Researcher: The surface the binder covers is mostly helical, with a greasy stretch of leucines and tryptophans beside a patch of acidic residues. Which protein is it, and what is the starting point?

Modeller: It is the acyl carrier protein from Hyphomicrobiales, or possibly one domain of it. Proteins of this family carry growing acyl chains during fatty acid synthesis. Both the structures and the outcomes discussed here are computed, not measured.

Researcher: Here are the two sequences, each numbered from its first residue.

Target: MNFADYLEQVCAAIAVLWPTRRGVTPERFICFGADSLGVDGDDAVDLLMHLRKRFGTSFEQFPYDRYFGPEAGPPLGFLWKWLTGRPLEKLTVRDLARYMWNERQSLGH

Starting binder: SPDMDLSPPIATLRRMIRRQAARLARSPPAFARAKYDQLRRMLPKLEALRREQDRARGRGPGR

This is the structural model for those sequences.
């Protein structure tokens, strides 16, 4: 199995989790970014739990705080950004699949 | 600084902390703990901000 096939499987798994979110493509941002999937807060935890269960990825070294905040919706999302002054980093579906692939390869798969 | 009533978002945050703590009771992955730690760091910051707002608005008994 190559990365392109793995990426397709990751896209499909994300789409299954939220069937009302259409167009899960490698270029889409997960949380922060233009036209993102809007995945943050509890949804972000649910996503990583789902991918952990489906693909076996531990996410032990995943830099969660870099990409996700405590809550997506106002006013807590706004208050978090105001209090920390630190913007979230962008993460695409491809970036997430690349992290998962690299973790898989480092474990000798 | 925000010019809003902070009591409702503080109450919401406390409920979120309780929910996430219950989730953690079963030895969850590191990212679930990271979210809990984010929530726990946010609470004292909001409470301090609310105290500062109350002081600035003169919300205390006399004076």
């Amino acid at each position: 199995m190559n990365f392109a096939d793995y990426l397709e499987q990751v896209c499909a798994a994300i789409a299954v989790l939220w069937p009302t979110r259409r167009g899960v493509t490698p270029e889409r941002f997960i949380c922060f970014g233009a036209d993102s999937l809007g995945v943050d807060g509890d949804d972000a935890v649910d996503l990583l739990m789902h991918l952990r269960k489906r693909f076996g990825t531990s996410f032990e070294q995943f830099p969660y705080d870099r990409y996700f905040g405590p809550e997506a919706g106002p006013p807590l999302g706004f208050l978090w950004k105001w209090l920390t002054g630190r913007p979230l980093e962008k993460l695409t579906v491809r970036d997430l699949a690349r992290y998962m692939w690299n973790e898989r390869q480092s474990l000798g798969h | 600084s925000p010019d809003m009533d902070l009591s409702p978002p503080i109450a919401t945050l406390r409920r979120m902390i309780r929910r996430q703590a219950a989730r953690l009771a079963r030895s969850p992955p590191a990212f679930a703990r990271a979210k809990y730690d984010q929530l726990r760091r946010m609470l004292p910051k909001l409470e301090a901000l609310r105290r500062e707002q109350d002081r600035a608005r003169g919300r205390g008994p006399g004076r």

Modeller: The binder is a small protein with two helices facing the target. Its Met4, Leu6, Pro9, Met42 and Leu46 sit against target Pro75, Leu76, Leu79, Trp80 and Leu83. Binder Phe31 fills a second greasy area around target Val45, Met49 and Tyr64. Binder Arg19, Arg23 and Lys35 pair with target acids Asp42 and Asp46. This design is the first baseline.

Researcher: What do Pro9 to Lys and Arg19 to His do together in helix 1?

Modeller: The variant ranks worse, so the baseline stays. Pro9 packs on target Pro75, Leu76 and Leu79, while Lys9 only grazes Pro75. Arg19 has a salt bridge with target Asp42, which His19 loses. The binder's first two residues also lose contacts with target Leu79 and Trp82. A charged side chain probably suits the greasy patch poorly, but the pair doesn't show which substitution costs more.

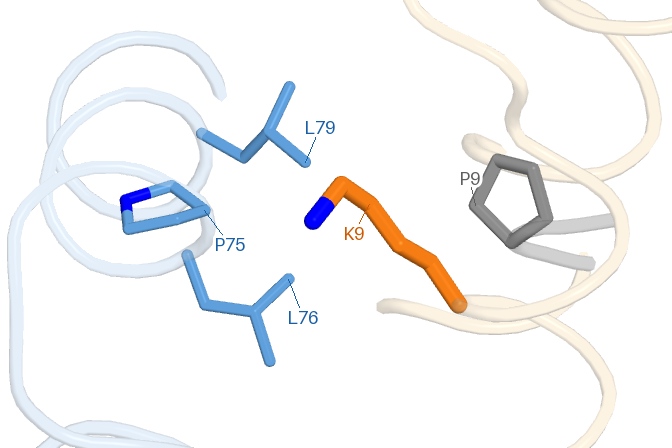
Close-up of Pro9 to Lys with target Pro75, Leu76 and Leu79; the old side chain is gray, the new one orange and the target blue. The close-ups each come from a single predicted structure, whose polar contacts are dashed; the text counts only contacts that most of the models share.

Researcher: And Arg23 to Lys in helix 1 with Pro29 to Asp in the loop between the helices?

Modeller: Computed binding goes down by a large margin, and the baseline is kept. Arg23 forms a salt bridge with target Asp46, and Pro29 packs on target Met49 and Arg52. For the variant, the model settles on no reliable bound arrangement, so the new contacts can't be read. Lys keeps the positive charge of Arg, which may point to Asp29, but the two are not separated here.

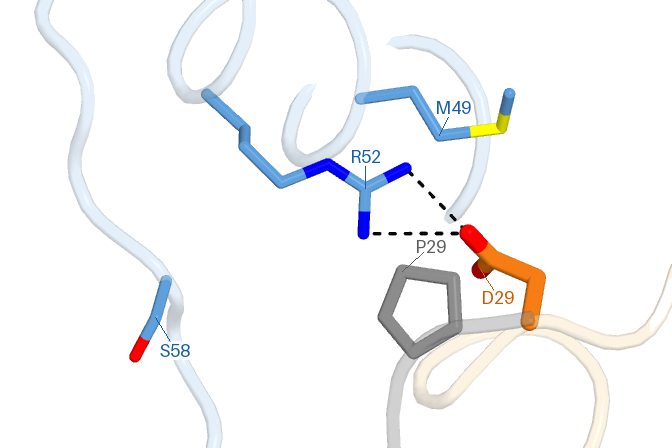
Close-up of Pro29 to Asp, with target Met49, Arg52 and Ser58.

Researcher: Moving to helix 2, what about Gln38 to Met?

Modeller: It ranks about level, and Gln38 remains in the baseline. Gln38 hydrogen-bonds to target Asp65 and to the backbone of target Phe68. Met38 gives up both bonds yet still packs on target Tyr64, Asp65, Gly69, Pro70 and Trp80. The retained packing may offset the lost polar contacts.

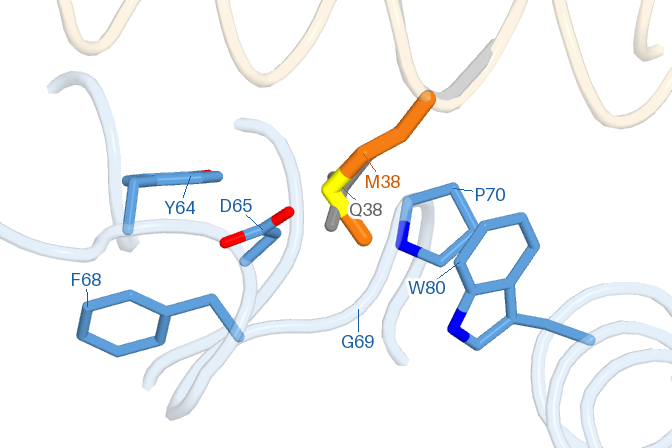
Close-up of Gln38 to Met, with target Tyr64, Asp65, Phe68, Gly69, Pro70 and Trp80.

Researcher: Next, Met42 to Phe and Leu49 to Ala, both in helix 2?

Modeller: This pair is favored by the calculation and becomes the new baseline. Met42 already packs on target Leu76, Leu79, Trp80 and Leu83; Phe42 keeps all four and adds Pro70. Ala49 still touches target Trp82, as Leu49 does. A flat aromatic ring plausibly suits this greasy patch, though the gain belongs to the pair until something separates them.

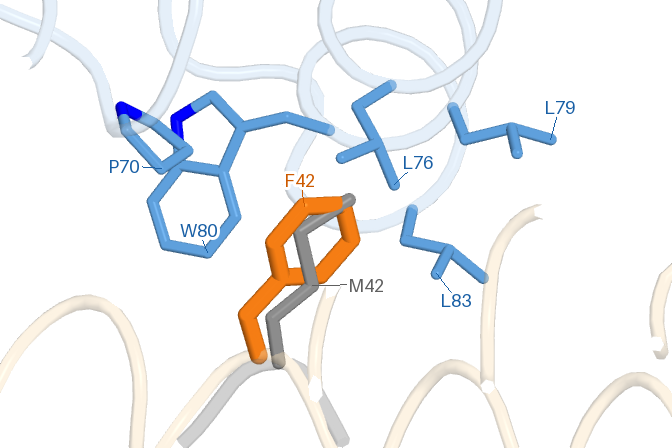
Close-up of Met42 to Phe, with target Pro70, Leu76, Leu79, Trp80 and Leu83.

Researcher: With that baseline, how does Leu6 to Tyr in helix 1 fare?

Modeller: It is predicted to diminish binding strongly, so Leu6 stays. Leu6 packs on target Leu79. With Tyr6, the model no longer finds a dependable pose, leaving no new contacts to interpret. Tyr is bulkier and more polar than Leu, and either property could be the problem.

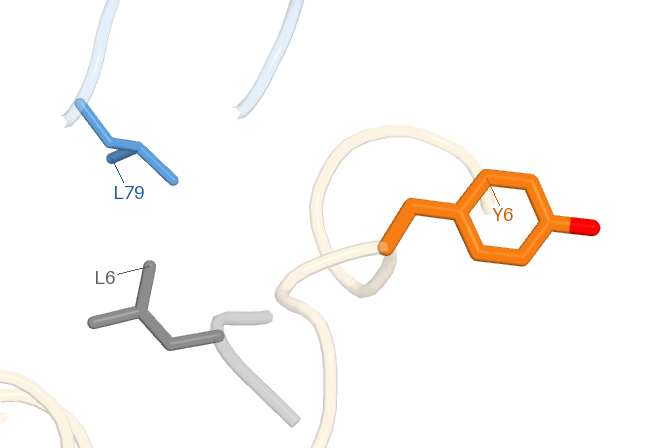
Close-up of Leu6 to Tyr, the variant laid onto the earlier design's pose, with target Leu79.

Researcher: What about Arg41 to Glu in helix 2, a full reversal of charge?

Modeller: The variant ranks better and is carried forward. Arg41 pairs with target Asp65; Glu41 instead pairs with target Arg86 and also packs on target Trp80. One salt bridge replaces another, so the added packing may be what helps, though the contacts don't settle it.

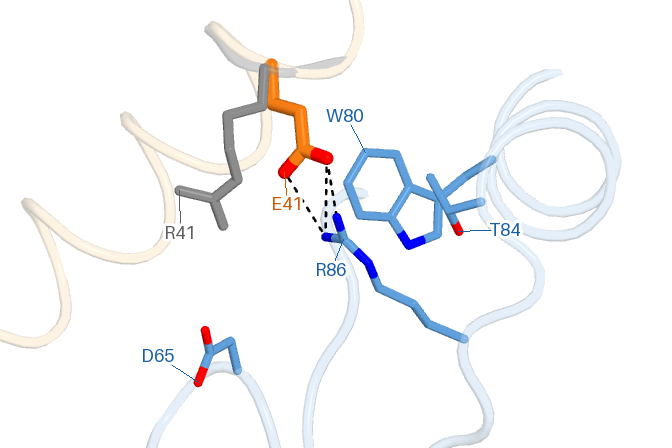
Close-up of Arg41 to Glu, with target Asp65, Trp80, Thr84 and Arg86.

Researcher: And Lys35 to His, also in helix 2?

Modeller: This one is expected to reduce affinity greatly; the baseline keeps Lys35. That lysine packs on target Gly41, Val45 and Tyr64 and forms a salt bridge with target Asp42. The His35 variant has no trustworthy predicted pose. His is shorter and less reliably charged than Lys, so it probably makes a poorer partner for the acid.

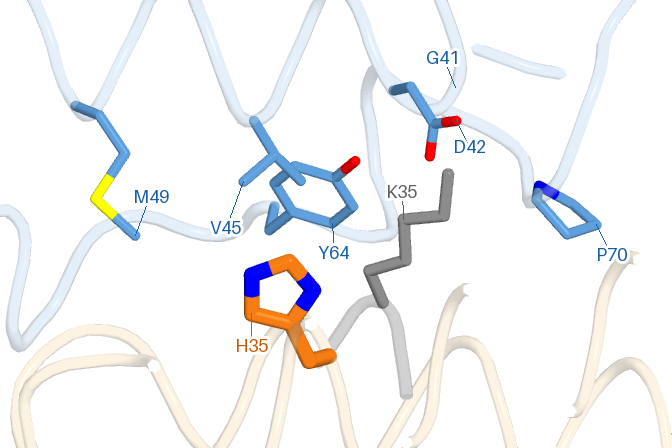
Close-up of Lys35 to His, the variant laid onto the earlier design's pose, with target Gly41, Asp42, Val45, Met49, Tyr64 and Pro70.

Researcher: Does trimming Leu46 to Val in helix 2 matter?

Modeller: Computed binding goes down, and Leu46 is retained. Leu46 packs on target Leu79 and Leu83, whereas Val46 reaches only Leu83. Binder Pro2 also loses Leu79, and Phe42 loses Leu83, while Leu13 and Lys45 pick up small greasy contacts. The smaller side chain likely fills the patch less well.

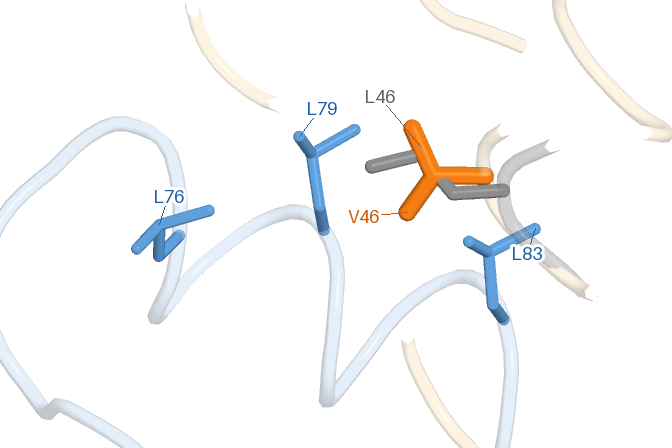
Close-up of Leu46 to Val, with target Leu76, Leu79 and Leu83.

Researcher: Back in the loop, what does Pro29 to Thr do alone?

Modeller: It is expected to enhance affinity, and Thr29 enters the baseline. Pro29 packs on target Met49 and Arg52, while Thr29 keeps only Arg52. Elsewhere, binder Met16 gains target Leu76. The direct contacts shrink, so they don't explain the improvement.

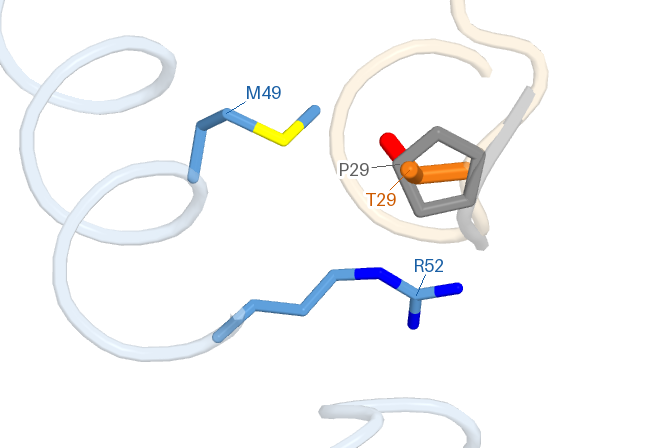
Close-up of Pro29 to Thr, with target Met49 and Arg52.

Researcher: What about Lys45 to Arg in helix 2?

Modeller: No real change is predicted, and Lys45 stays. Lys45 packs on target Thr84. Arg45 does too, and adds a hydrogen bond to the backbone of target Leu83, but it also lies near the like-charged target Arg86. That repulsion may cancel the new bond.

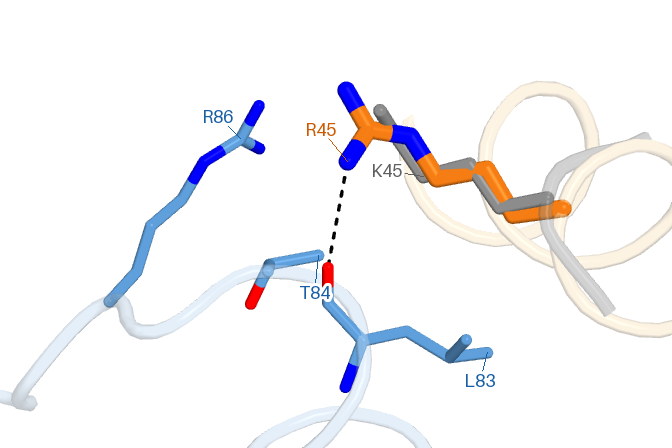
Close-up of Lys45 to Arg, with target Leu83, Thr84 and Arg86.

Researcher: Phe42 arrived alongside another substitution. What does Phe42 to Leu show?

Modeller: The variant ranks worse, so Phe42 holds its place. Phe42 touches target Pro70, Leu76, Leu79, Trp80 and Leu83; Leu42 keeps only Trp80. Binder Thr12 also loses Leu76, though Lys45 gains Leu83. The larger aromatic ring probably covers more of the patch. This favors Phe over Leu, but doesn't compare Phe with the original Met.

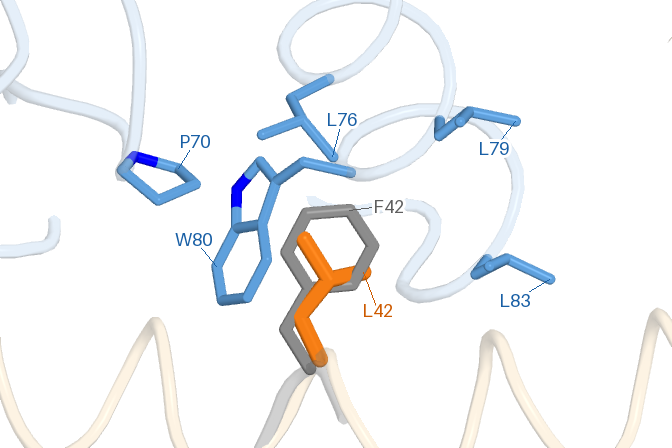
Close-up of Phe42 to Leu, with target Pro70, Leu76, Leu79, Trp80 and Leu83.

Researcher: Could the loop take something greasy, Thr29 to Phe?

Modeller: It ranks about the same as the baseline, which keeps Thr29. Thr29 packs on target Arg52, and Phe29 packs on both Met49 and Arg52. The extra contact brings no predicted gain, and the contacts don't say why.

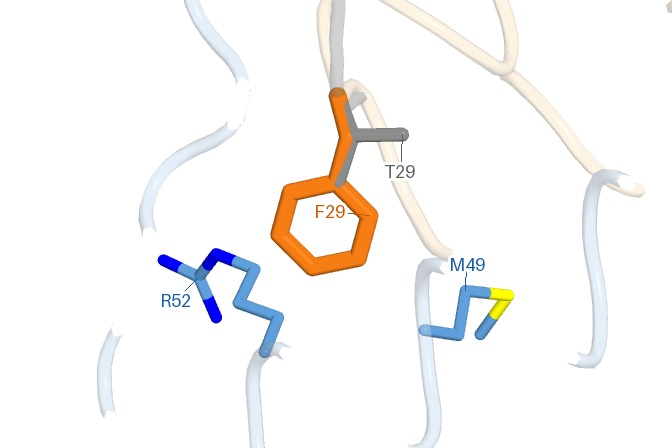
Close-up of Thr29 to Phe, with target Met49 and Arg52.

Researcher: What if Lys35 to Leu removes the charge in helix 2 altogether?

Modeller: The calculation strongly disfavors it, and Lys35 remains. Lys35 holds its salt bridge with target Asp42 and packs on Gly41, Val45 and Tyr64. Leu35 leaves the model without a credible pose. Leu cannot pair with the acid, and, taken with the His35 result, this suggests that a long, positively charged side chain matters here.

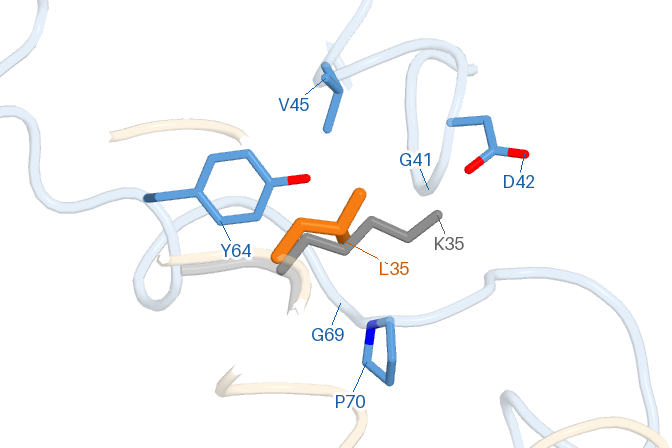
Close-up of Lys35 to Leu, the variant laid onto the earlier design's pose, with target Gly41, Asp42, Val45, Tyr64, Gly69 and Pro70.

Researcher: How about Lys45 to Arg again, now with Gly62 to Ser near the binder's tail?

Modeller: Predicted binding is essentially unchanged, so neither is adopted. Arg45 again keeps target Thr84, bonds to the backbone of Leu83 and sits near Arg86. Neither Gly62 nor Ser62 holds a steady contact with the target, so little effect from that site is unsurprising.

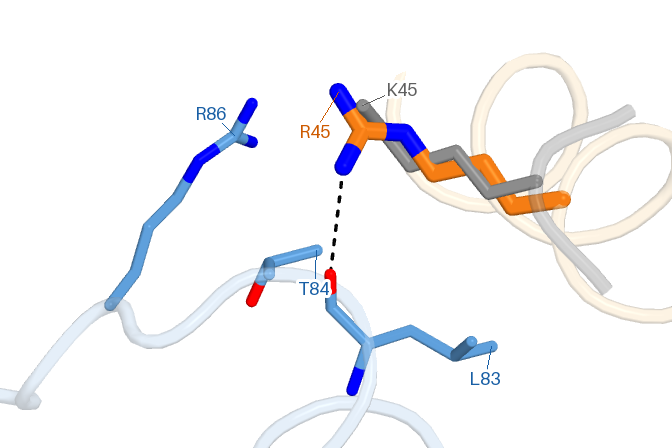
Close-up of Lys45 to Arg, with target Leu83, Thr84 and Arg86.

Researcher: In helix 1, what does Met16 to Tyr do?

Modeller: It ranks worse, and Met16 is kept. Met16 packs on target Glu71 and Leu76. Tyr16 leaves both for target Asp42, which it packs on and hydrogen-bonds to. Binder Gln20 also gains a bond to Asp42, while Thr12 loses Leu76. The new polar contacts apparently don't repay the lost greasy ones.

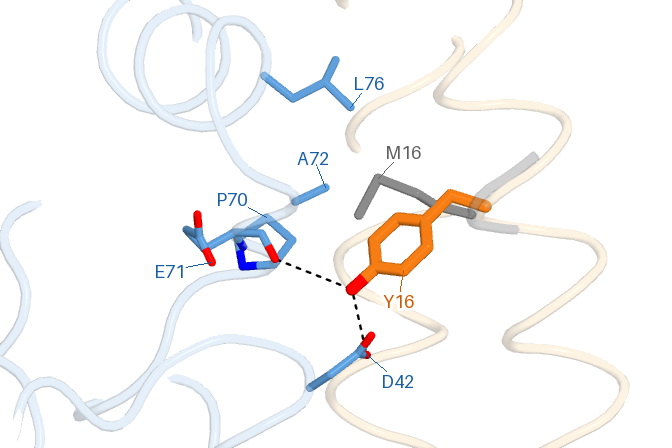
Close-up of Met16 to Tyr, with target Asp42, Pro70, Glu71, Ala72 and Leu76.

Researcher: And Arg23 to Gly, removing that side chain entirely?

Modeller: The variant ranks about level, and the baseline is unchanged. Arg23 has salt bridges with target Asp42 and Asp46; Gly23 has no steady contact. Binder Lys35 gains packing on Asp42, and Pro9 gains Pro75. Other positive residues near these acids may make Arg23 dispensable.

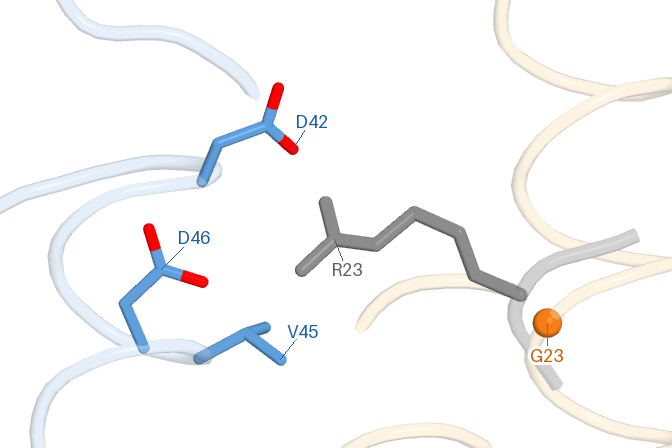
Close-up of Arg23 to Gly, with target Asp42, Val45 and Asp46.

Researcher: What of Ser27 to Lys in the loop?

Modeller: The calculation sees little difference, and Ser27 stays. Ser27 only brushes target Met49. Lys27 packs on it but comes close to target Arg52, which is also positive, so repulsion may offset the added contact.

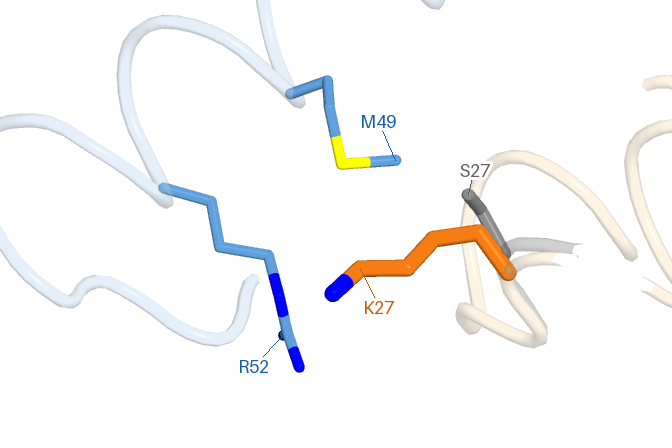
Close-up of Ser27 to Lys, with target Met49 and Arg52.

Researcher: Which design is the overall best, then?

Modeller: It is the baseline carrying Thr29, Glu41, Phe42 and Ala49, which ranks far better than the starting design.

Best design: SPDMDLSPPIATLRRMIRRQAARLARSPTAFARAKYDQLREFLPKLEAARREQDRARGRGPGR

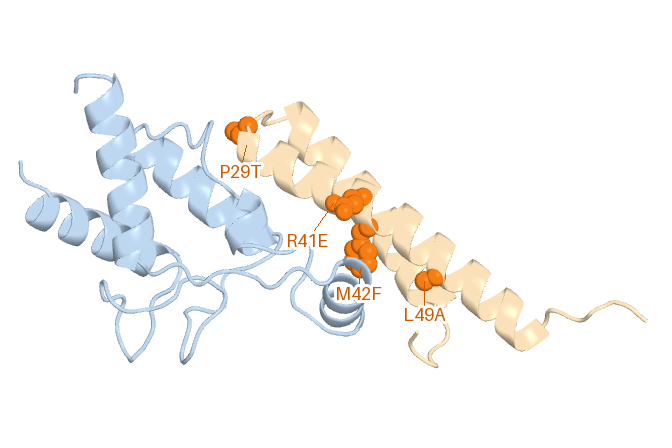
The whole final complex, with the target pale blue, the binder pale orange, and the side chains that differ from the start as orange spheres.

Researcher: What does this target want from a binder?

Modeller: The predictions favor greasy side chains against target Leu76, Leu79, Trp80 and Leu83. At binder position 42, Phe is preferred to Leu; at 46, Leu to Val; at 6, Leu to Tyr. Met16 also does better than Tyr. Lys at position 9 looks unwise, though it is tried only alongside His19.

Researcher: And the charged positions?

Modeller: Lys35, facing target Asp42, is the clearest requirement, since both His and Leu are strongly disfavored. Arg23 faces acids too, yet Gly does about as well, so not every salt bridge carries weight. At position 41, Glu near target Arg86 is preferred to Arg.

Researcher: Where is there freedom, and where is there doubt?

Modeller: Positions 27, 38 and 45 tolerate the changes tried. In the loop, Thr29 ranks above Pro and level with Phe, for reasons the contacts leave open. Asp29 is best avoided with caution, because it appears only with Lys23. Ala49 is never tested apart from Phe42, so its own contribution is unknown. Phe31 makes broad greasy contacts but is never varied, so its importance is only an inference.